# Antibody substitutions against a Pseudomonas integrating conjugative element protein

The residue that stands out at this site is an arginine, carried on a helix among leucines and a glutamate, so that charged and greasy surfaces sit side by side. The target is a Pseudomonas protein of the integrating conjugative element family, possibly a single domain of it, and the binder is an antibody Fv. Every structure and outcome below comes from a structural model, so treat them as plausible predictions that no experiment has checked.

Target: MPVRTARMTPGTVQGRIINAPGLQPLFLVGDDETSRRWLQERGAVLKQMQAVGLVVNVATPERLAVVRSWLPDALVSPASGDELSQRLGLNHYPVLITPTAIEQ

Starting design: VH: EVQLVESGGGLVQPGGSLRLSCAASGFSLLFQNMHWVRQAPGKGLEWVASINPLRRKTYYADSVKGRFTISADTSKNTAYLQMNSLRAEDTAVYYCAREDMFTGEIYWGQGTLVTVSS VL: DIQMTQSPSSLSASVGDRVTITCRASQSIGDYLAWYQQKPGKAPKLLIYSASTLASGVPSRFSGSRSGTDFTLTISSLQPEDFATYYCQQDYSNPWTFGQGTKVEIK

Predicted starting complex, target first:
Amino acid sequence: MPVRTARMTPGTVQGRIINAPGLQPLFLVGDDETSRRWLQERGAVLKQMQAVGLVVNVATPERLAVVRSWLPDALVSPASGDELSQRLGLNHYPVLITPTAIEQ
Amino acid sequence: EVQLVESGGGLVQPGGSLRLSCAASGFSLLFQNMHWVRQAPGKGLEWVASINPLRRKTYYADSVKGRFTISADTSKNTAYLQMNSLRAEDTAVYYCAREDMFTGEIYWGQGTLVTVSS
Amino acid sequence: DIQMTQSPSSLSASVGDRVTITCRASQSIGDYLAWYQQKPGKAPKLLIYSASTLASGVPSRFSGSRSGTDFTLTISSLQPEDFATYYCQQDYSNPWTFGQGTKVEIK
């Protein structure tokens, strides 16, 4: 750390269909208030599908611990989202990526 | 440039240990299922172990369970195979392979030779 | 474990021939089947994945198809560089399993 994703900021993500049948569900968040609220709203669904969380902008281990506290039973890791942004055309988080869809 | 380079092979005595490395460049290991596959001289291909770095899940062939450990260090963008209690039948070229989590395409390194002999 | 039965084990062919190699899975694996080419002293090279999808940079003379648990690799017009050993592999489940290989030799 720090972990930075230059290509992504908090914002709106338009949903769309994709075809990645081998992909395990994952969600992208930051340490911002929009990500916190989204995790509060989506947490049960994310846990049910066993989605893996990536914290794509976080400066310190202390801030990572705060993000982990928002969904404490999920596997959440700091990682740059630049490759995902490039591959999937993503510019914003929070976002859920499944084998069949990108959803906010 | 996208590359996958194995290293750490060599000659080792039965009962010995080796650690193989698979260094990735041009892509992140985080979004790749990583595999070790071996090929004994003159023989076919045998899967050895896999790791899903996102889930931190590992899988092993029955022939190597308890002796080999696969791992990944995403900060070094490198996968590893720790091989303990080596036997003559472990003699092979060891390939690492990456399976892209989005496309399902599989790409192989060039292999590293492990020889287990007295 | 899913067994992959590949046939033939070897074949002889001339440049320009149409070559067909088959692979049968011991259970349903959907389209989770890959084909590889391997030359002596080299790593396997992916030709086909997802049963019928041509890998990047692979010539269009290579094709794959599926009928149930039977899978076919076809080389429509064999070229001098195609003399190699070919393997099928299922990636439906662990453990990954491979066919025994088909050696394609010049006639």

Numbering is sequential along each chain and follows no antibody scheme. The arginine is target Arg87, with Glu83, Leu84 and Leu88 nearby. The site also takes in a loop from Ala20 to Pro25 and strands bearing Leu26, Val52, Leu54 and Ser77.

## Round 1: heavy-chain Phe31 to Trp, Arg55 to His and Arg56 to Ser

Following these substitutions, the complex is predicted to be far less stable, with no reliable placement for the antibody. At the start, heavy-chain Phe31 rests on target Leu54 and Leu84. Heavy-chain Arg55 hydrogen-bonds to target Gln24 and the Gln50 backbone, while heavy-chain Arg56 lies against target Leu75 and bonds to Ser77. His and Ser may be too short to replace the arginines, though the bulkier Trp could also be responsible. The starting design stays.

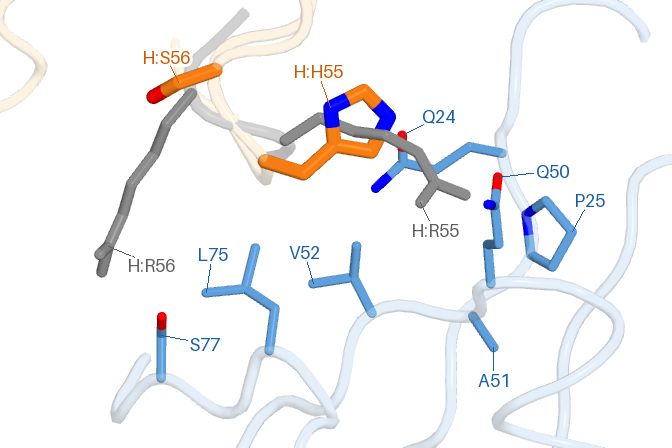
Heavy-chain Arg55 to His and Arg56 to Ser near target Gln24, Gln50 and Ser77, with old side chains gray, new ones orange and target residues blue. The close-ups each come from a single predicted structure, whose polar contacts are dashed; the text goes by what most predictions agree on, which may be fewer bonds.

## Round 2: heavy-chain Phe31 to Leu and Glu105 to Arg, light-chain Pro95 to Arg

This set probably makes little difference to predicted binding. Heavy-chain Leu31 keeps the contact with target Leu84 and trades target Leu54 for Glu83, which suggests that an aromatic ring is optional here. The other two positions have no lasting target contact before or after. None of the three is kept.

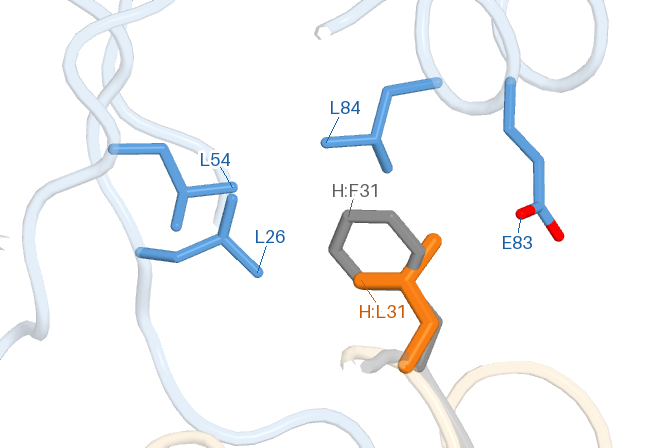
Heavy-chain Phe31 to Leu, with target Leu26, Leu54, Glu83 and Leu84.

## Round 3: heavy-chain Arg56 to Thr and Phe102 to Arg

Under these substitutions, predicted binding is far worse, and the model cannot settle on a complex. Heavy-chain Phe102, in CDR-H3, normally nestles against target Leu23, Leu84, Arg87 and Leu88. An arginine there would bring positive charge among leucines and next to another arginine, a likely penalty. Thr56 may also give up the heavy-chain contacts with target Leu75 and Ser77. Both are dropped.

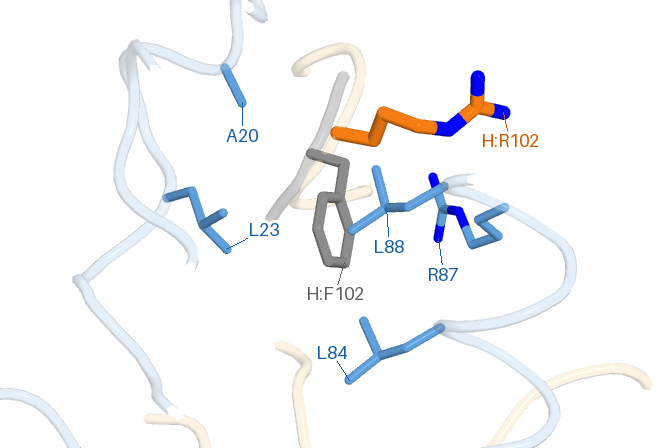
Heavy-chain Phe102 to Arg, overlaid on the earlier pose, with target Leu23, Leu84, Arg87 and Leu88.

## Round 4: heavy-chain Phe31 to Val and Phe102 to Asp, light-chain Tyr32 to Trp

If these go ahead, the best design so far is expected to remain much the better binder. The variant has no dependable pose. Heavy-chain Asp102 could in principle pair with target Arg87, but it offers the surrounding leucines almost nothing. Heavy-chain Val31 also has less reach than Phe, and light-chain Trp32 enlarges a residue that had no stable contact. The effects cannot be separated, and the set is discarded.

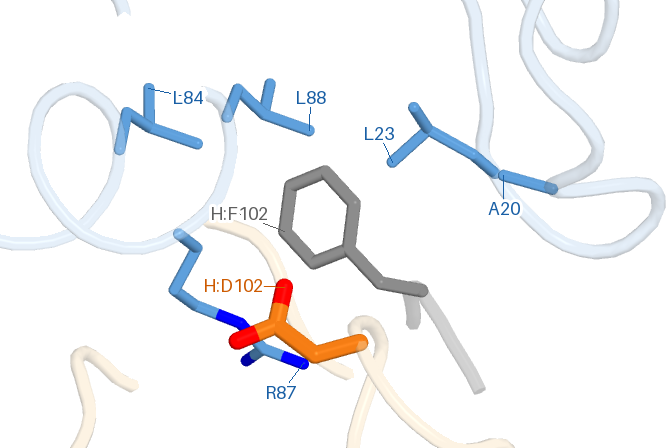
Heavy-chain Phe102 to Asp, superimposed on the earlier pose, with target Leu23, Leu84, Arg87 and Leu88.

## Round 5: heavy-chain Ser28 to Ile, Asn52 to Trp and Leu54 to Tyr

The predicted binding verdict is much worsened, with no convincing docking. Heavy-chain Ser28 bonds to target Glu83 through its backbone, which Ile could also do. Heavy-chain Asn52 bonds to target Gln24, and heavy-chain Leu54 just grazes target Leu26, Val52, Leu54 and Leu75. Two large rings in CDR-H2 may crowd this surface, so a light contact need not mean spare room. Nothing carries forward.

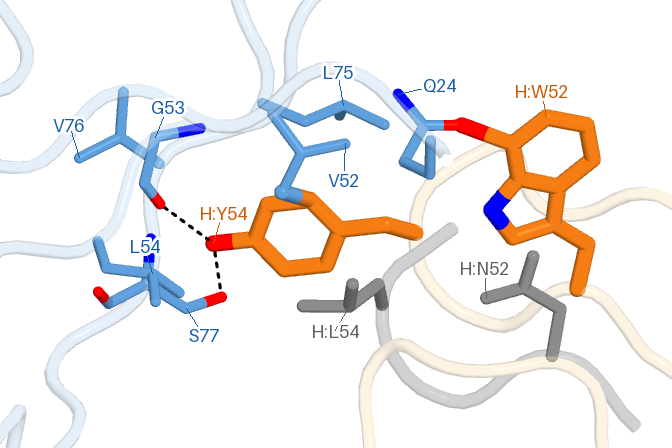
Heavy-chain Leu54 to Tyr and Asn52 to Trp, with target Gln24, Val52, Leu54 and Leu75.

## Round 6: heavy-chain Phe27 to Leu, Leu54 to Phe and Arg56 to Asp

In this variant, modelled recognition of the target is far poorer, and its position is uncertain. Heavy-chain Arg56 sits close to target Arg68, so reversing its charge looks attractive on paper. However, Asp is probably too short to cover target Leu75. The set also puts a ring at heavy-chain 54 and shrinks heavy-chain Phe27, which only brushes target Glu83. The starting design stands.

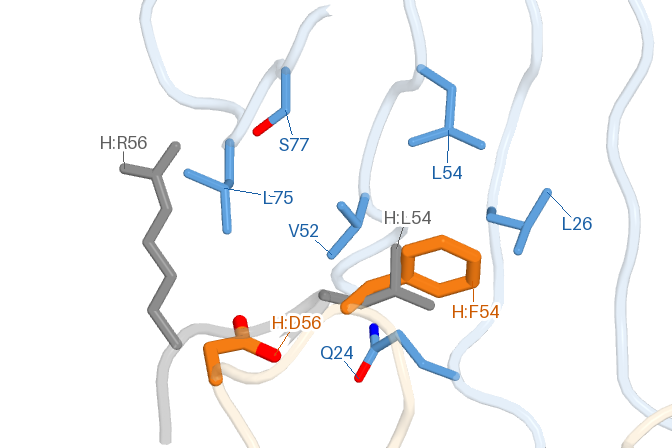
Heavy-chain Leu54 to Phe and Arg56 to Asp, with target Val52, Leu54, Leu75 and Ser77.

## Round 7: heavy-chain Asp100 to Trp and Phe102 to Val

Following this pair, the computed complex is much less stable and has no well-defined arrangement. Heavy-chain Asp100 forms a salt bridge with target Arg87, which Trp cannot reproduce. Heavy-chain Val102 stays hydrophobic but may be too small for the leucine patch. Both substitutions disturb partners of the same target arginine, and neither is retained.

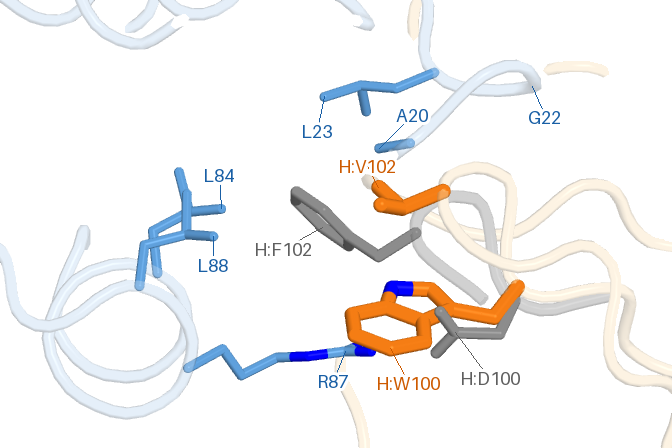
Heavy-chain Phe102 to Val and Asp100 to Trp, laid over the earlier pose, with target Leu23, Leu84, Arg87 and Leu88.

## Round 8: heavy-chain Phe31 to His, Asn52 to Tyr and Phe102 to Tyr

These substitutions probably impair binding severely, as the model finds no trustworthy fit. Heavy-chain His31 and Tyr102 keep their rings but bring polar atoms to spots that face target leucines, where burial may be costly. Heavy-chain Tyr52 also replaces the small amide that bonds to target Gln24. All three are set aside.

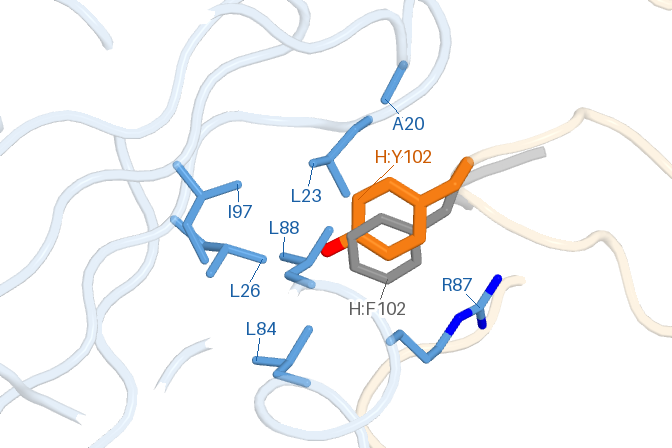
Heavy-chain Phe102 to Tyr, placed on the earlier pose, with target Leu23, Leu84, Arg87 and Leu88.

## Round 9: heavy-chain Phe27 to Leu, Phe31 to Glu and Arg55 to Ser

Under this set, binding is predicted to be far worse, without a clear binding mode. Heavy-chain Glu31 would put an acid against target leucines and near Glu83. Heavy-chain Ser55 is unlikely to span target Gln24, Gln50 and Val52 as the arginine does. Either could matter more than trimming the marginal heavy-chain Phe27. The design is unchanged.

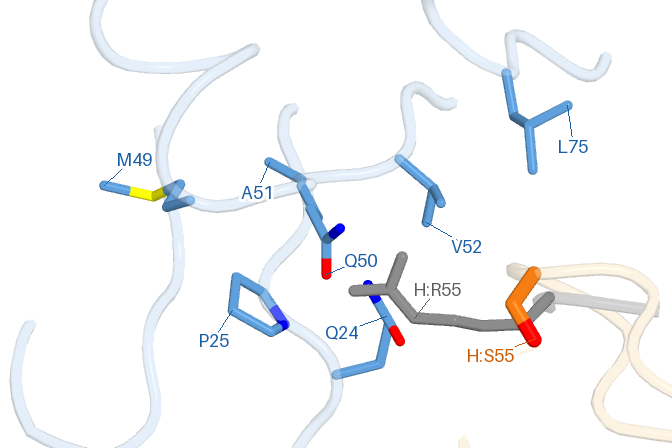
Heavy-chain Arg55 to Ser, with target Gln24, Pro25, Gln50 and Val52.

## Round 10: heavy-chain Met101 to Glu

If this substitution goes ahead, the best design so far is predicted to be by far the better binder. This one change is enough to leave the pose unresolved. Heavy-chain Met101 makes a backbone-to-backbone hydrogen bond with target Leu23, and Glu has the same backbone, so that contact does not explain the result. My inference is that a charge is poorly tolerated beside this leucine. Met stays.

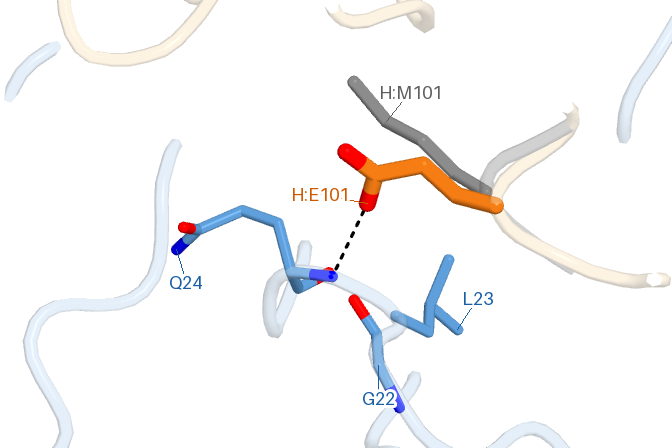
Heavy-chain Met101 to Glu, with target Gly22, Leu23 and Gln24.

## Round 11: heavy-chain Arg56 to Tyr and Met101 to Glu

The computed verdict on binding is much worsened, again with no credible placement. Heavy-chain Tyr56 would remove the repulsion with target Arg68 and might still cover Leu75, but it does not rescue heavy-chain Glu101. Since Glu101 alone gives a similar result, we learn little about the tyrosine. Neither is kept.

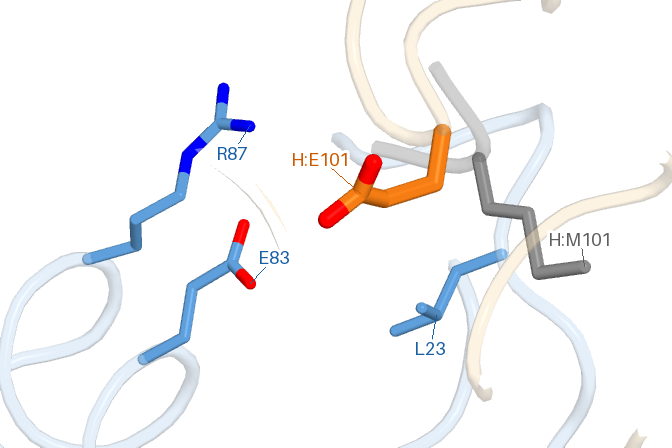
Heavy-chain Met101 to Glu, with target Leu23, Glu83 and Arg87.

## Round 12: heavy-chain Asn52 to Tyr and Leu54 to Tyr

In this variant, predicted recognition is much poorer, and the antibody finds no definite seat. With only CDR-H2 altered, this is cleaner evidence that paired aromatics fit badly here. Crowding against the target strands and loss of the bond to target Gln24 are both plausible causes. The starting design remains.

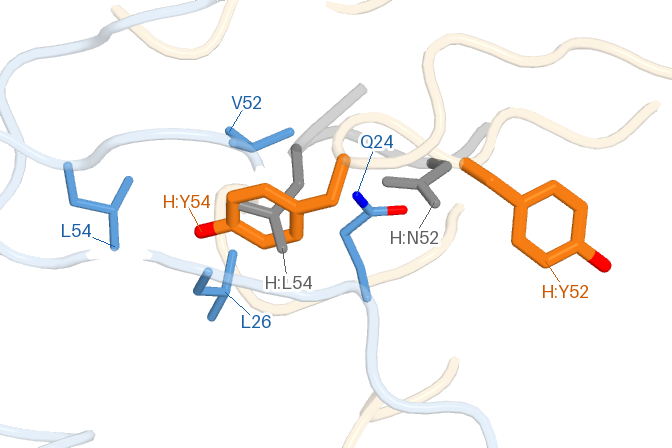
Heavy-chain Leu54 to Tyr and Asn52 to Tyr, with target Gln24, Leu26, Val52 and Leu54.

## Round 13: light-chain Tyr32 to Phe

Following this substitution, the modelled complex is more stable. Light-chain Tyr32, in CDR-L1, has no persistent target contact, whereas Phe lightly touches target Pro21 and Gly22. Removing the hydroxyl presumably lets the ring approach this nonpolar stretch of loop without burying a polar group. The variant becomes the best design so far.

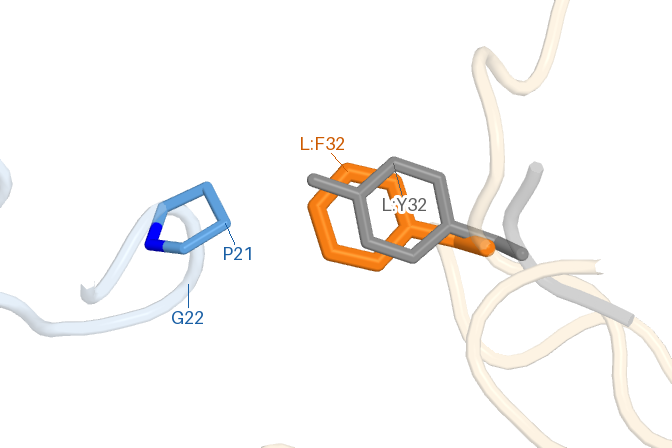
Light-chain Tyr32 to Phe, with target Pro21 and Gly22.

## Round 14: heavy-chain Leu29 to Val, light-chain Ala55 to Glu

This pair probably improves binding in the model. Neither position holds a contact with the target before or after, although heavy-chain Arg55 gains a hydrogen bond to the target Pro25 backbone. Any effect seems indirect, and the contacts do not show which substitution is responsible. Both carry forward.

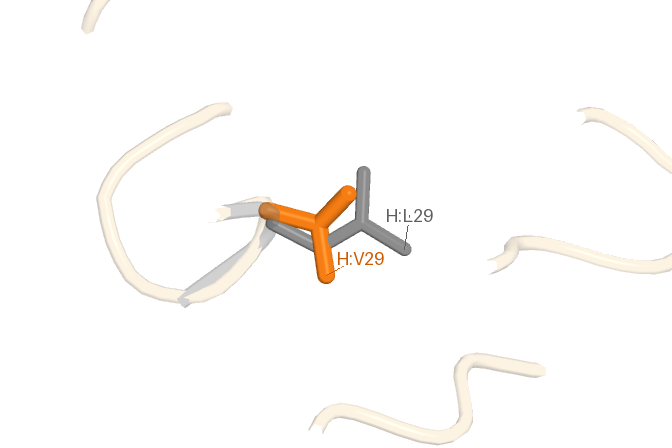
Heavy-chain Leu29 to Val, with no target residue near enough to draw.

## Round 15: heavy-chain Leu30 to Phe, Phe31 to Leu and Asn33 to Pro

Under these CDR-H1 substitutions, predicted binding is better. Heavy-chain Leu30 by now only skims target Leu54 and Ala79, while Phe lies firmly on Ser77 and Ala79. Heavy-chain Leu31 keeps target Glu83 but gives up Leu54 and Leu84. Heavy-chain Pro33, like the Asn it replaces, stays off the target and may stiffen the loop.

Elsewhere, heavy-chain Leu54 shifts from target Leu54 to Leu26, and heavy-chain Met101 settles against target Leu23. Heavy-chain Arg56 gains a bond to the target Val76 backbone as heavy-chain Arg55 loses its bond to target Pro25. Moving the ring one position along may suit the surface better, but the credit belongs to the set. All three are kept.

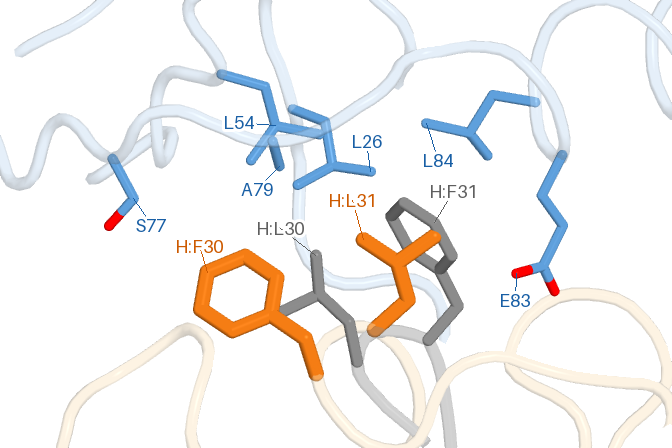
Heavy-chain Phe31 to Leu and Leu30 to Phe, with target Leu54, Ser77, Ala79, Glu83 and Leu84.

## Round 16: heavy-chain Gln32 to His and Phe102 to Ile, light-chain Gly30 to Ser

If these go ahead, the best design so far is predicted to be outperformed. Heavy-chain Gln32 hardly reaches target Glu83, whereas His both presses against it and hydrogen-bonds to it, a natural match for an acid. Heavy-chain Ile102 keeps target Arg87 and Leu88 but lets go of Ala20, Leu23 and Leu84, so a smaller nonpolar group can evidently serve. Light-chain position 30 stays out of contact.

Heavy-chain Leu31 and Leu54 both regain target Leu54, the latter leaving Leu26. Heavy-chain Arg55 adds a bond to the target Gln24 backbone, while heavy-chain Arg56 loses those to target Val76 and Ser77. The histidine is a plausible contributor, though it is not tested alone. All three are adopted.

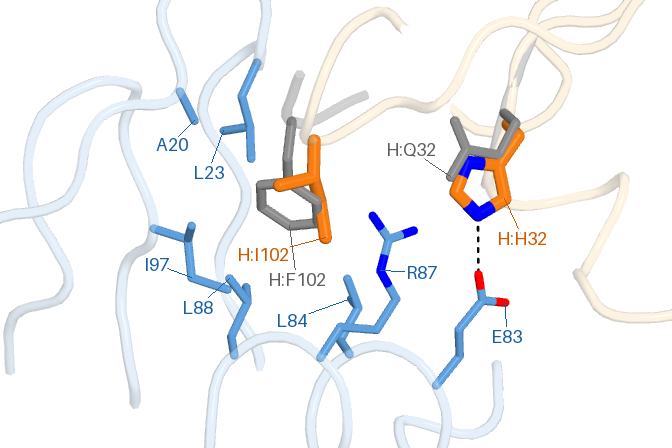
Heavy-chain Phe102 to Ile and Gln32 to His, with target Leu23, Glu83, Leu84, Arg87 and Leu88.

## Round 17: heavy-chain Phe27 to Glu and Leu54 to Met, light-chain Phe32 to Ser

The predicted binding verdict here is worsened. Heavy-chain Glu27 gains a salt bridge with target Arg87 but also pushes against the like-charged Glu83. Heavy-chain Met54 covers target Val52 and Leu54 just as Leu does. Light-chain Ser32 loses the ring's now solid contact with target Pro21 and Gly22, and heavy-chain Phe30 takes over target Leu54 from heavy-chain Leu31. Repulsion and the lost ring probably outweigh the new salt bridge. The set is not kept.

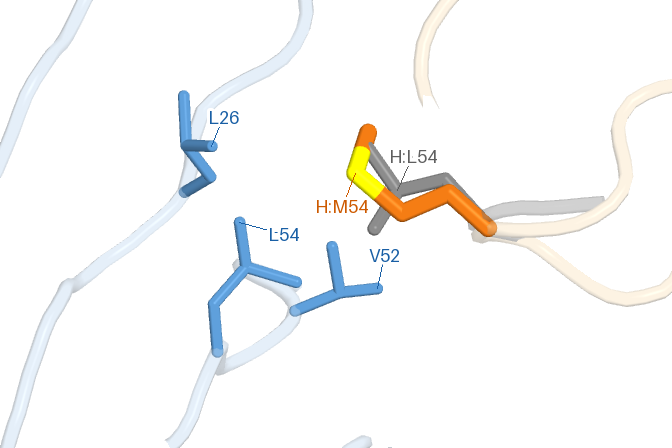
Heavy-chain Leu54 to Met, with target Leu26, Val52 and Leu54.

## What the target wants from a binder

The overall best is the round 16 design, which includes the substitutions from rounds 13 to 15. It is predicted to bind far better than the start, with a confidently modelled interface.

Final design: VH: EVQLVESGGGLVQPGGSLRLSCAASGFSVFLHPMHWVRQAPGKGLEWVASINPLRRKTYYADSVKGRFTISADTSKNTAYLQMNSLRAEDTAVYYCAREDMITGEIYWGQGTLVTVSS VL: DIQMTQSPSSLSASVGDRVTITCRASQSISDFLAWYQQKPGKAPKLLIYSASTLESGVPSRFSGSRSGTDFTLTISSLQPEDFATYYCQQDYSNPWTFGQGTKVEIK

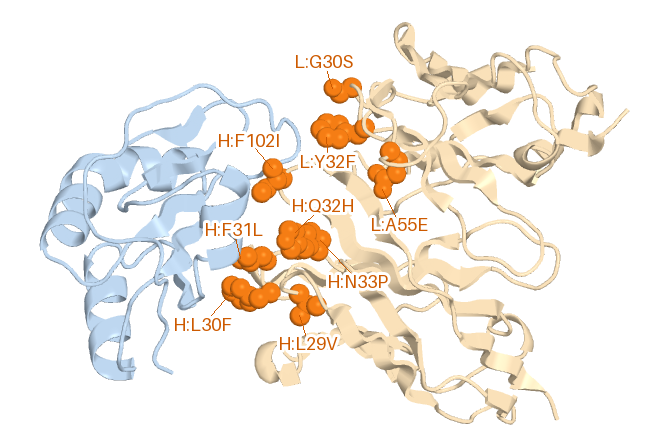
The whole final complex, with the target pale blue, the antibody pale orange and the side chains that differ from the start as orange spheres.

At the target helix, the predictions favor an acid at heavy-chain 100 for Arg87 and a sizeable hydrophobe, Ile or Phe, at heavy-chain 102 for Arg87 and Leu88. Target Glu83 pairs with heavy-chain His32 and the backbone of heavy-chain Ser28.

Across the target strands, they favor nonpolar cover from heavy-chain Phe30, Leu31, Leu54 and Met101. Along the target loop, they favor heavy-chain Arg55 bonding to Gln24 and Pro25, and light-chain Phe32 against Pro21 and Gly22. Heavy-chain Arg56 persists on target Leu75 despite the nearby Arg68, though its replacements are never tested alone.

The clearest thing to avoid is Glu at heavy-chain 101. With less certainty, because the substitutions come in groups, the predictions also disfavor paired aromatics at heavy-chain 52 and 54, charged or polar groups at heavy-chain 31 and 102, shorter residues at heavy-chain 55, and an acid beside target Glu83.